# Minibinder mutations on a helical face of phosphinothricin N-acetyltransferase

The surface covered by this 63-residue minibinder was largely helical, with aromatic and aliphatic side chains in the middle and charged ones around the rim. It belongs to phosphinothricin N-acetyltransferase from Gammaproteobacteria. All structures and binding outcomes here were computed, and none was checked by experiment.

Target sequence: MNSFVPNPELPRLPRGIREFTENDLEAMMNIFNETAGSGANSPVTRPMTYEEVKFYVNLYKRDGLPVYVYERRGEVLGWLSINRFSWGTQACYRTGETAIYVRGDHFGSGIGVLLCKATVILGKQAGLENLVAWIMAANTPSQKIVTAVGAHLWARLPNIARFGEQRSDVLLFGLPLGQSLNVPVRINVSEAV

Starting binder, the first lead: LYVSAKKLVEQLRDEEMVESHVRLLRHLVETGHIHEYPPGEVRRLADAIEPHAPELAEALRRQ

Computed backbone of the complex, before any changes:
């Protein structure tokens, strides 16, 4: 069971950022699907169905990690998720994988940076020590967004994504969040899961 | 965005997750998207779901 204890010393979430509700799922799906299959924004090769989005989003929430939307004037304009690092063993459980999606008609409006700042706040609130993002090499907008909040390129994985006959590089961007705000960390070789 | 067969099997130990997992797998079979999983993973999913939904397990094995 994951335990998330808010840190009252951390900034409040930006205005308009709130946890998703079931009513947001269709908008979240539509935003996700705007670039599905292009090979530019994500490794997703086809649009997700509503049932798939519902399953994955609620599964992430059940794992105790954030799924949040940006809403303005009654419209969902983007959303974010933080999930466990893909190699999510006990040793890596304090590393979160982030994803950010912005509705296409609002690209370049600053919403991506706003959502990215929210992931930093939420990651710290969740006790994460690192955030990482897997970003397609062709996805320059997402690279700029994570760089704007201080993330750096940690790895380039050549030719590991395939869209039909085309192969693409995947980049891993990372952002250290620092250690837990708890007082001194002791290393304990007998610690168990 | 994606959950491995190993993870799905582990999650099926939680009775509260069975309904959602059965619904997803049935949807993937119905849409044909189950073929995006490697065949060995589809067999692992079939074995894990069989106590909960024997007809779905059979459908998965036919994929």
């Amino acid at each position: 069971m994951n335990s998330f204890v808010p840190n009252p010393e951390l900034p409040r979430l930006p205005r308009g950022i709130r946890e998703f509700t079931e009513n947001d799922l269709e908008a979240m799906m539509n935003i996700f699907n705007e670039t599905a299959g292009s090979g530019a924004n994500s490794p997703v090769t086809r649009p997700m169905t509503y049932e798939e989005v519902k399953f994955y989003v609620n599964l992430y929430k059940r794992d105790g990690l954030p799924v949040y939307v940006y809403e303005r004037r009654g419209e969902v304009l983007g959303w974010l998720s933080i999930n466990r690092f893909s190699w999510g063993t006990q040793a890596c459980y304090r590393t979160g994988e982030t994803a950010i999606y912005v509705r296409g008609d609002h690209f370049g409006s600053g919403i991506g940076v706003l959502l990215c700042k929210a992931t930093v706040i939420l990651g710290k609130q969740a006790g994460l020590e690192n955030l990482v993002a897997w970003i397609m090499a062709a996805n320059t907008p997402s690279q700029k967004i994570v760089t704007a909040v201080g993330a750096h390129l940690w790895a380039r994985l050549p030719n590991i994504a395939r869209f039909g006959e085309q192969r693409s590089d995947v980049l891993l961007f990372g952002l250290p969040l620092g250690q837990s705000l708890n007082v001194p960390v002791r290393i304990n070789v007998s610690e168990a899961v | 965005l994606y959950v491995s067969a190993k993870k799905l099997v582990e999650q099926l130990r939680d009775e509260e997750m069975v309904e959602s997992h059965v619904r997803l797998l049935r949807h993937l079979v119905e849409t044909g998207h189950i073929h995006e999983y490697p065949p060995g993973e589809v067999r692992r999913l079939a074995d894990a779901i069989e106590p909960h939904a024997p007809e779905l397990a059979e459908a998965l094995r036919r994929q």

## Step 1: R23I

Binder Arg23, on helix 2, formed a salt bridge with target Glu51 but also lay near the positive Lys54. The mutant was a poorer predicted binder and was dropped. It could not be docked reliably, perhaps because isoleucine put a hydrophobic group beside a charged rim.

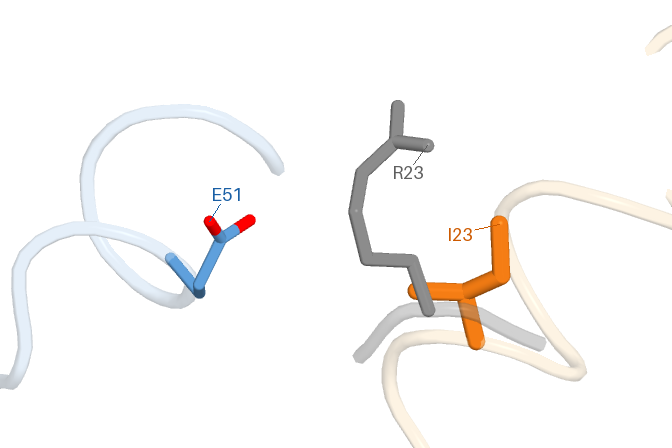
R23I near target Glu51, with the old side chain gray, the new one orange and target residues blue. These views use one predicted model apiece and draw its polar contacts as dashes; a bond that most other predictions lack is treated as absent in the text.

## Step 2: V3F/H33Y

Binder Val3 rested on target Tyr56, while His33, another loop residue, lay against target Arg46 and hydrogen-bonded to it. The pair gave a much poorer predicted binder with no dependable pose. Either larger ring may have crowded the interface, but their effects were not separated.

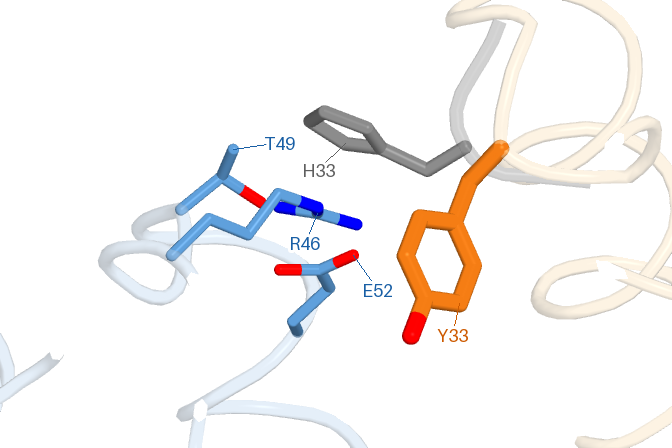
H33Y beside target Arg46, Thr49 and Glu52.

## Step 3: L1R/L24V

Binder Leu1 contacted target Phe32 and Tyr60, and Leu24 on helix 2 met target Glu52 and Phe55. Predicted binding was far poorer, and the placement became uncertain. A charge among aromatic rings or a shorter side chain in the center could each have been responsible.

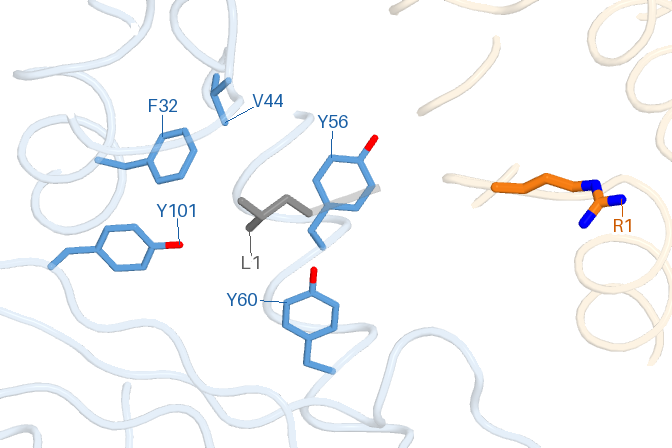
L1R laid onto the earlier design's pose, near target Phe32, Tyr56 and Tyr60.

## Step 4: Y37I

Tyr37, in a binder loop, only grazed target Tyr56. Isoleucine made a poorer predicted binder, without a trustworthy pose. So slight a contact hardly explained the loss; the ring may have supported the binder's own structure.

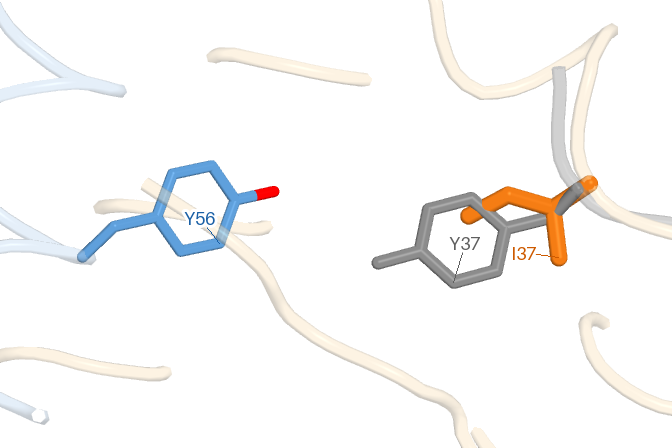
Y37I laid onto the earlier design's pose, near target Tyr56.

## Step 5: V3Y/H27R

Binder Val3 touched target Tyr56. His27 on helix 2 hydrogen-bonded to target Thr49 and leaned on both Thr49 and Glu51. This variant was a much poorer predicted binder. No reliable complex emerged, so extra bulk at position 3 and the loss of histidine's compact ring both remained suspects.

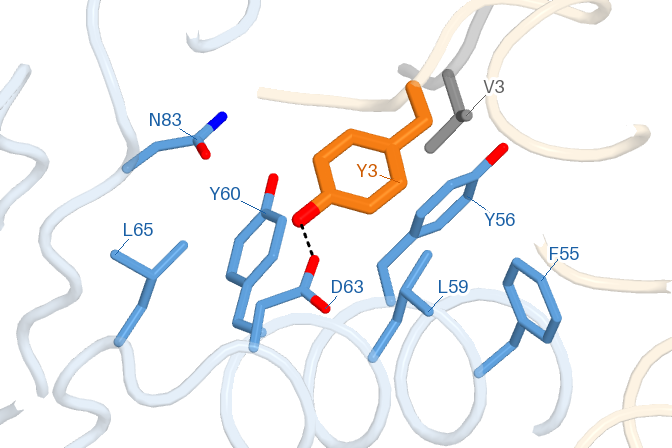
V3Y among target Phe55, Tyr56, Leu59 and Tyr60.

## Step 6: D14I

Asp14, in the loop between the binder's first two helices, made a salt bridge with target Arg62. This single mutation produced a far poorer predicted binder whose position was unresolved. Isoleucine cannot pair with a guanidinium group, which suggested that the bridge had anchored this edge.

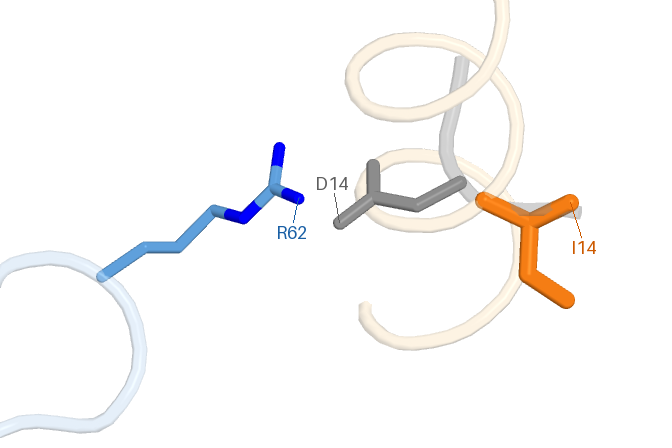
D14I opposite target Arg62.

## Step 7: H21Y/R23N

On binder helix 2, His21 contacted target Phe55 and Arg23 paired with target Glu51. Predicted binding was about the same, so the starting design remained the current lead.

Tyr21 still met Phe55, while Asn23 had no lasting partner. The backbone of binder Tyr2 gained a hydrogen bond to target Tyr56, but Val3 lost Tyr56 and Gln11 lost target Leu59. Gains and losses may have cancelled, and the Glu51 bridge was apparently dispensable in this combination.

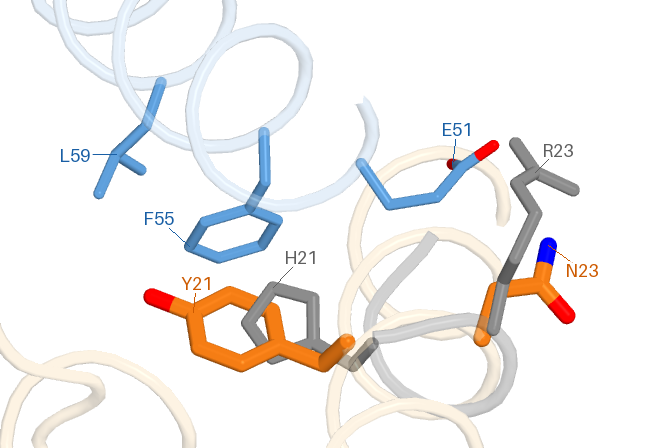
H21Y/R23N with target Glu51, Phe55 and Leu59.

## Step 8: L1M

The binder's N-terminal Leu1 lay against target Phe32 and Tyr60. With methionine there, the design was a better predicted binder and became the current lead.

Met1 kept Phe32, gave up Tyr60 and reached target Met48, Tyr56 and Trp79, adding a backbone hydrogen bond to Tyr56. Its flexible, unbranched chain probably fitted further into this hydrophobic patch.

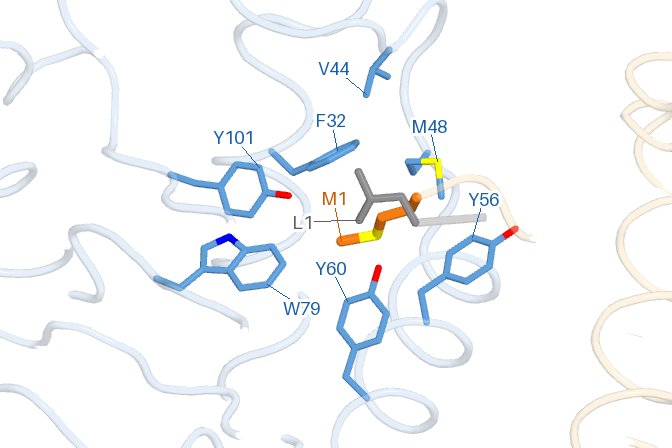
L1M among target Phe32, Met48, Tyr56, Tyr60 and Trp79.

## Step 9: V3E/E36R

In the current lead, Val3 touched target Tyr56 and Leu59, and loop residue Glu36 formed a salt bridge with target Arg46. The result was a much poorer predicted binder that lacked a credible pose. Either mutation could have done it: one brought a carboxylate to a hydrophobic site, and the other set arginine against arginine.

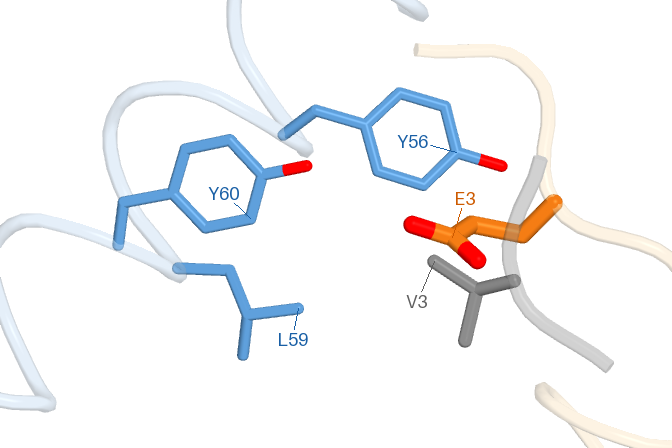
V3E near target Tyr56, Leu59 and Tyr60.

## Step 10: H33Y

Binder His33 rested against target Arg46 in the current lead. Tyrosine alone gave a poorer predicted binder and was not kept. Tyr33 touched Arg46 too, so the contacts left the difference unexplained.

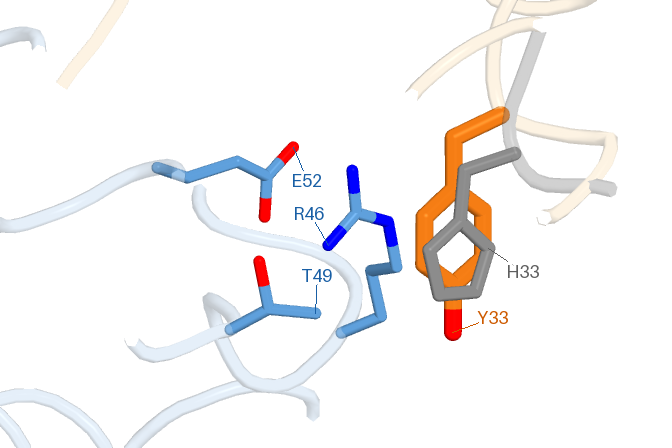
H33Y with target Arg46, Thr49 and Glu52.

## Step 11: Q11T/S20A

Gln11 on binder helix 1 contacted target Leu59, and Ser20 on helix 2 faced target Phe55. Together the mutations made a better predicted binder, and both were carried forward with L1M.

Thr11 only brushed target Arg62, while Ala20 stayed on Phe55. Binder Tyr2 and Val3 gained backbone hydrogen bonds to target Tyr56, and Lys7 reached Leu59, although Met1 lost target Trp79 and Leu8 lost Phe55. Alanine favors helices and may suit an aromatic neighbor better than serine does, but neither mutation was tested alone.

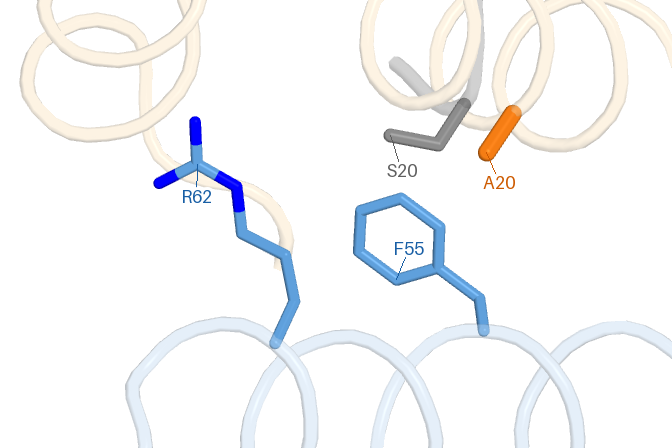
S20A with target Phe55 and Arg62.

## Step 12: H27K

Binder His27 still hydrogen-bonded to target Thr49 and lay against Thr49 and Glu51. The lysine variant was a far poorer predicted binder and could not be placed with confidence. As with the arginine in step 5, a long cationic chain may have failed to reproduce the ring's shape and hydrogen bond, despite the nearby glutamate.

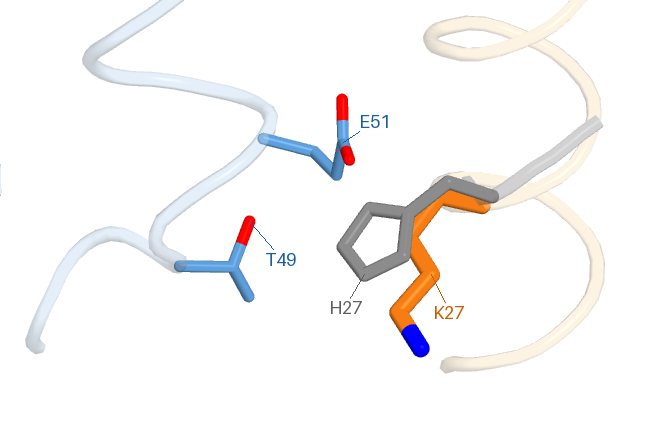
H27K beside target Thr49 and Glu51.

## Step 13: Y2N

Tyr2, in the binder's N-terminal loop, made a backbone hydrogen bond to target Tyr56. Asparagine left a much poorer predicted binder. The bond survived, so the contacts did not account for the drop; possibly the ring helped organize the loop.

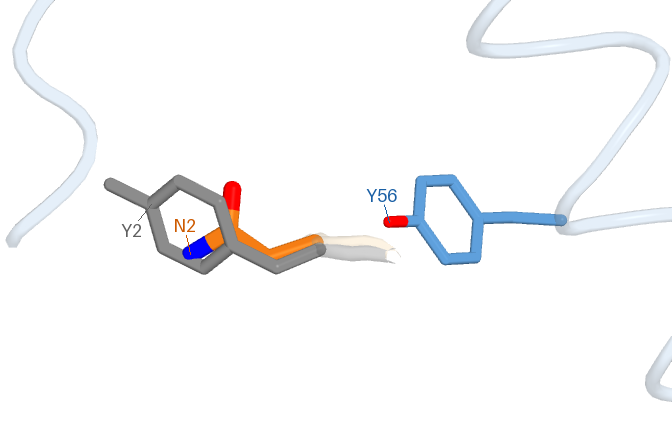
Y2N next to target Tyr56.

## Step 14: L24F

Binder Leu24 sat on target Glu52 and Phe55. Phenylalanine yielded a better predicted binder, which took over as the current lead.

Phe24 kept both contacts and added target Tyr56, probably filling the aromatic center more completely. Binder Met1, Val3 and Leu8 regained target Trp79, Leu59 and Phe55, respectively. The backbone hydrogen bonds from Tyr2 and Val3 disappeared, as did the Lys7 contact with Leu59.

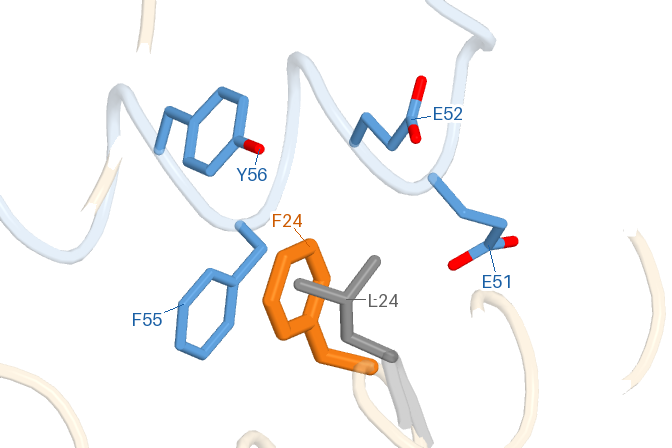
L24F among target Glu51, Glu52, Phe55 and Tyr56.

## Step 15: V9T/H33F

Val9 on binder helix 1 had no stable target contact, while His33 now lay on target Arg46 and hydrogen-bonded to Arg46 and Glu52. This pair was a far poorer predicted binder and was discarded.

Thr9 remained unengaged, and Phe33 touched Arg46 without either hydrogen bond. Contacts shifted at the binder's N-terminal end, and the three regained in step 14 were lost. The missing bonds or a helix unsettled by threonine could have been the cause.

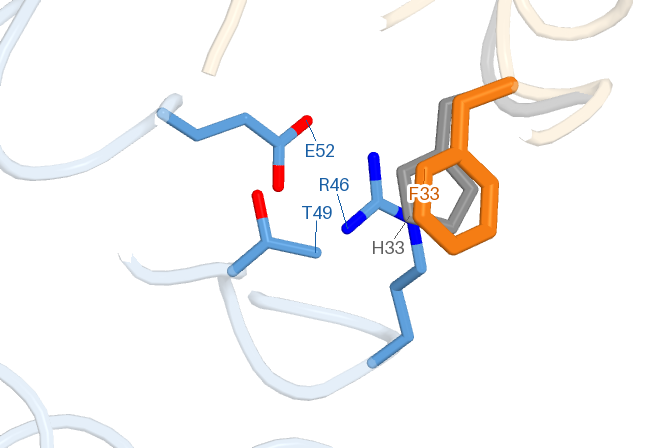
H33F near target Arg46, Thr49 and Glu52.

## Step 16: H21V/H33Y

Binder His21 touched target Phe55, and His33 held its hydrogen bonds to target Arg46 and Glu52. The double mutant was a better predicted binder and became the current lead.

Val21 stayed on Phe55, and Tyr33 rested on Arg46 without those bonds. Binder Lys7 returned to target Leu59, also approaching the like-charged Arg62. Since H33Y alone had hurt an earlier lead, hydrophobic Val21 was a plausible contributor, but it was never isolated and the background had changed.

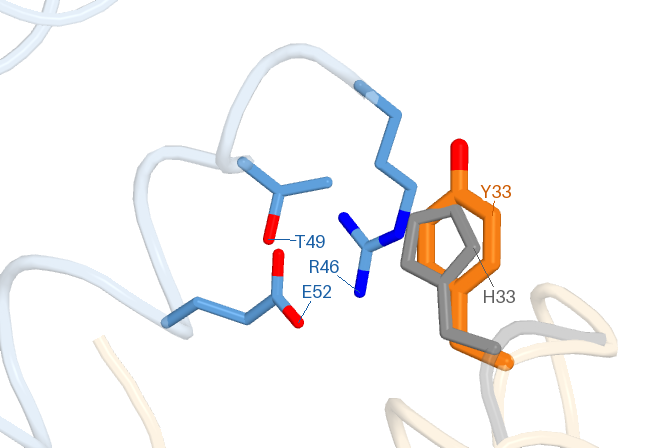
H33Y alongside target Arg46, Thr49 and Glu52.

## What this target wants from a binder

The best design overall carried L1M/Q11T/S20A/H21V/L24F/H33Y and was a far better predicted binder than the start, with a confidently modelled interface.

Final sequence: MYVSAKKLVETLRDEEMVEAVVRFLRHLVETGYIHEYPPGEVRRLADAIEPHAPELAEALRRQ

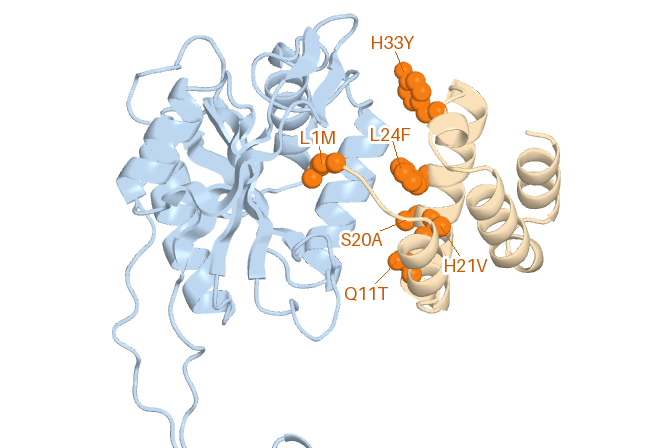
The final complex, with the target pale blue, the binder pale orange and side chains that differ from the start as orange spheres.

The predictions favored hydrophobic cover for target Phe55, Tyr56 and Leu59. On the binder, that meant an aromatic ring at 24, accompanied by Val3, Leu8, Ala20 and Val21, plus a flexible methionine at 1 reaching target Met48 and Trp79. At the rim they favored an acid at 14 for target Arg62 and histidine at 27 for target Thr49. The best design also kept the salt bridges from Arg23 to target Glu51 and from Glu36 to target Arg46, while the choice of histidine or tyrosine at 33 depended on context.

The predictions argued against isoleucine at 14 or 23, long cationic chains at 27, and replacing Tyr2 or Tyr37 just because their side chains looked idle. Charge at 1, bulk or charge at 3, a smaller residue at 24 and charge reversal at 36 also appeared unfavorable, though each was seen only in a double mutant.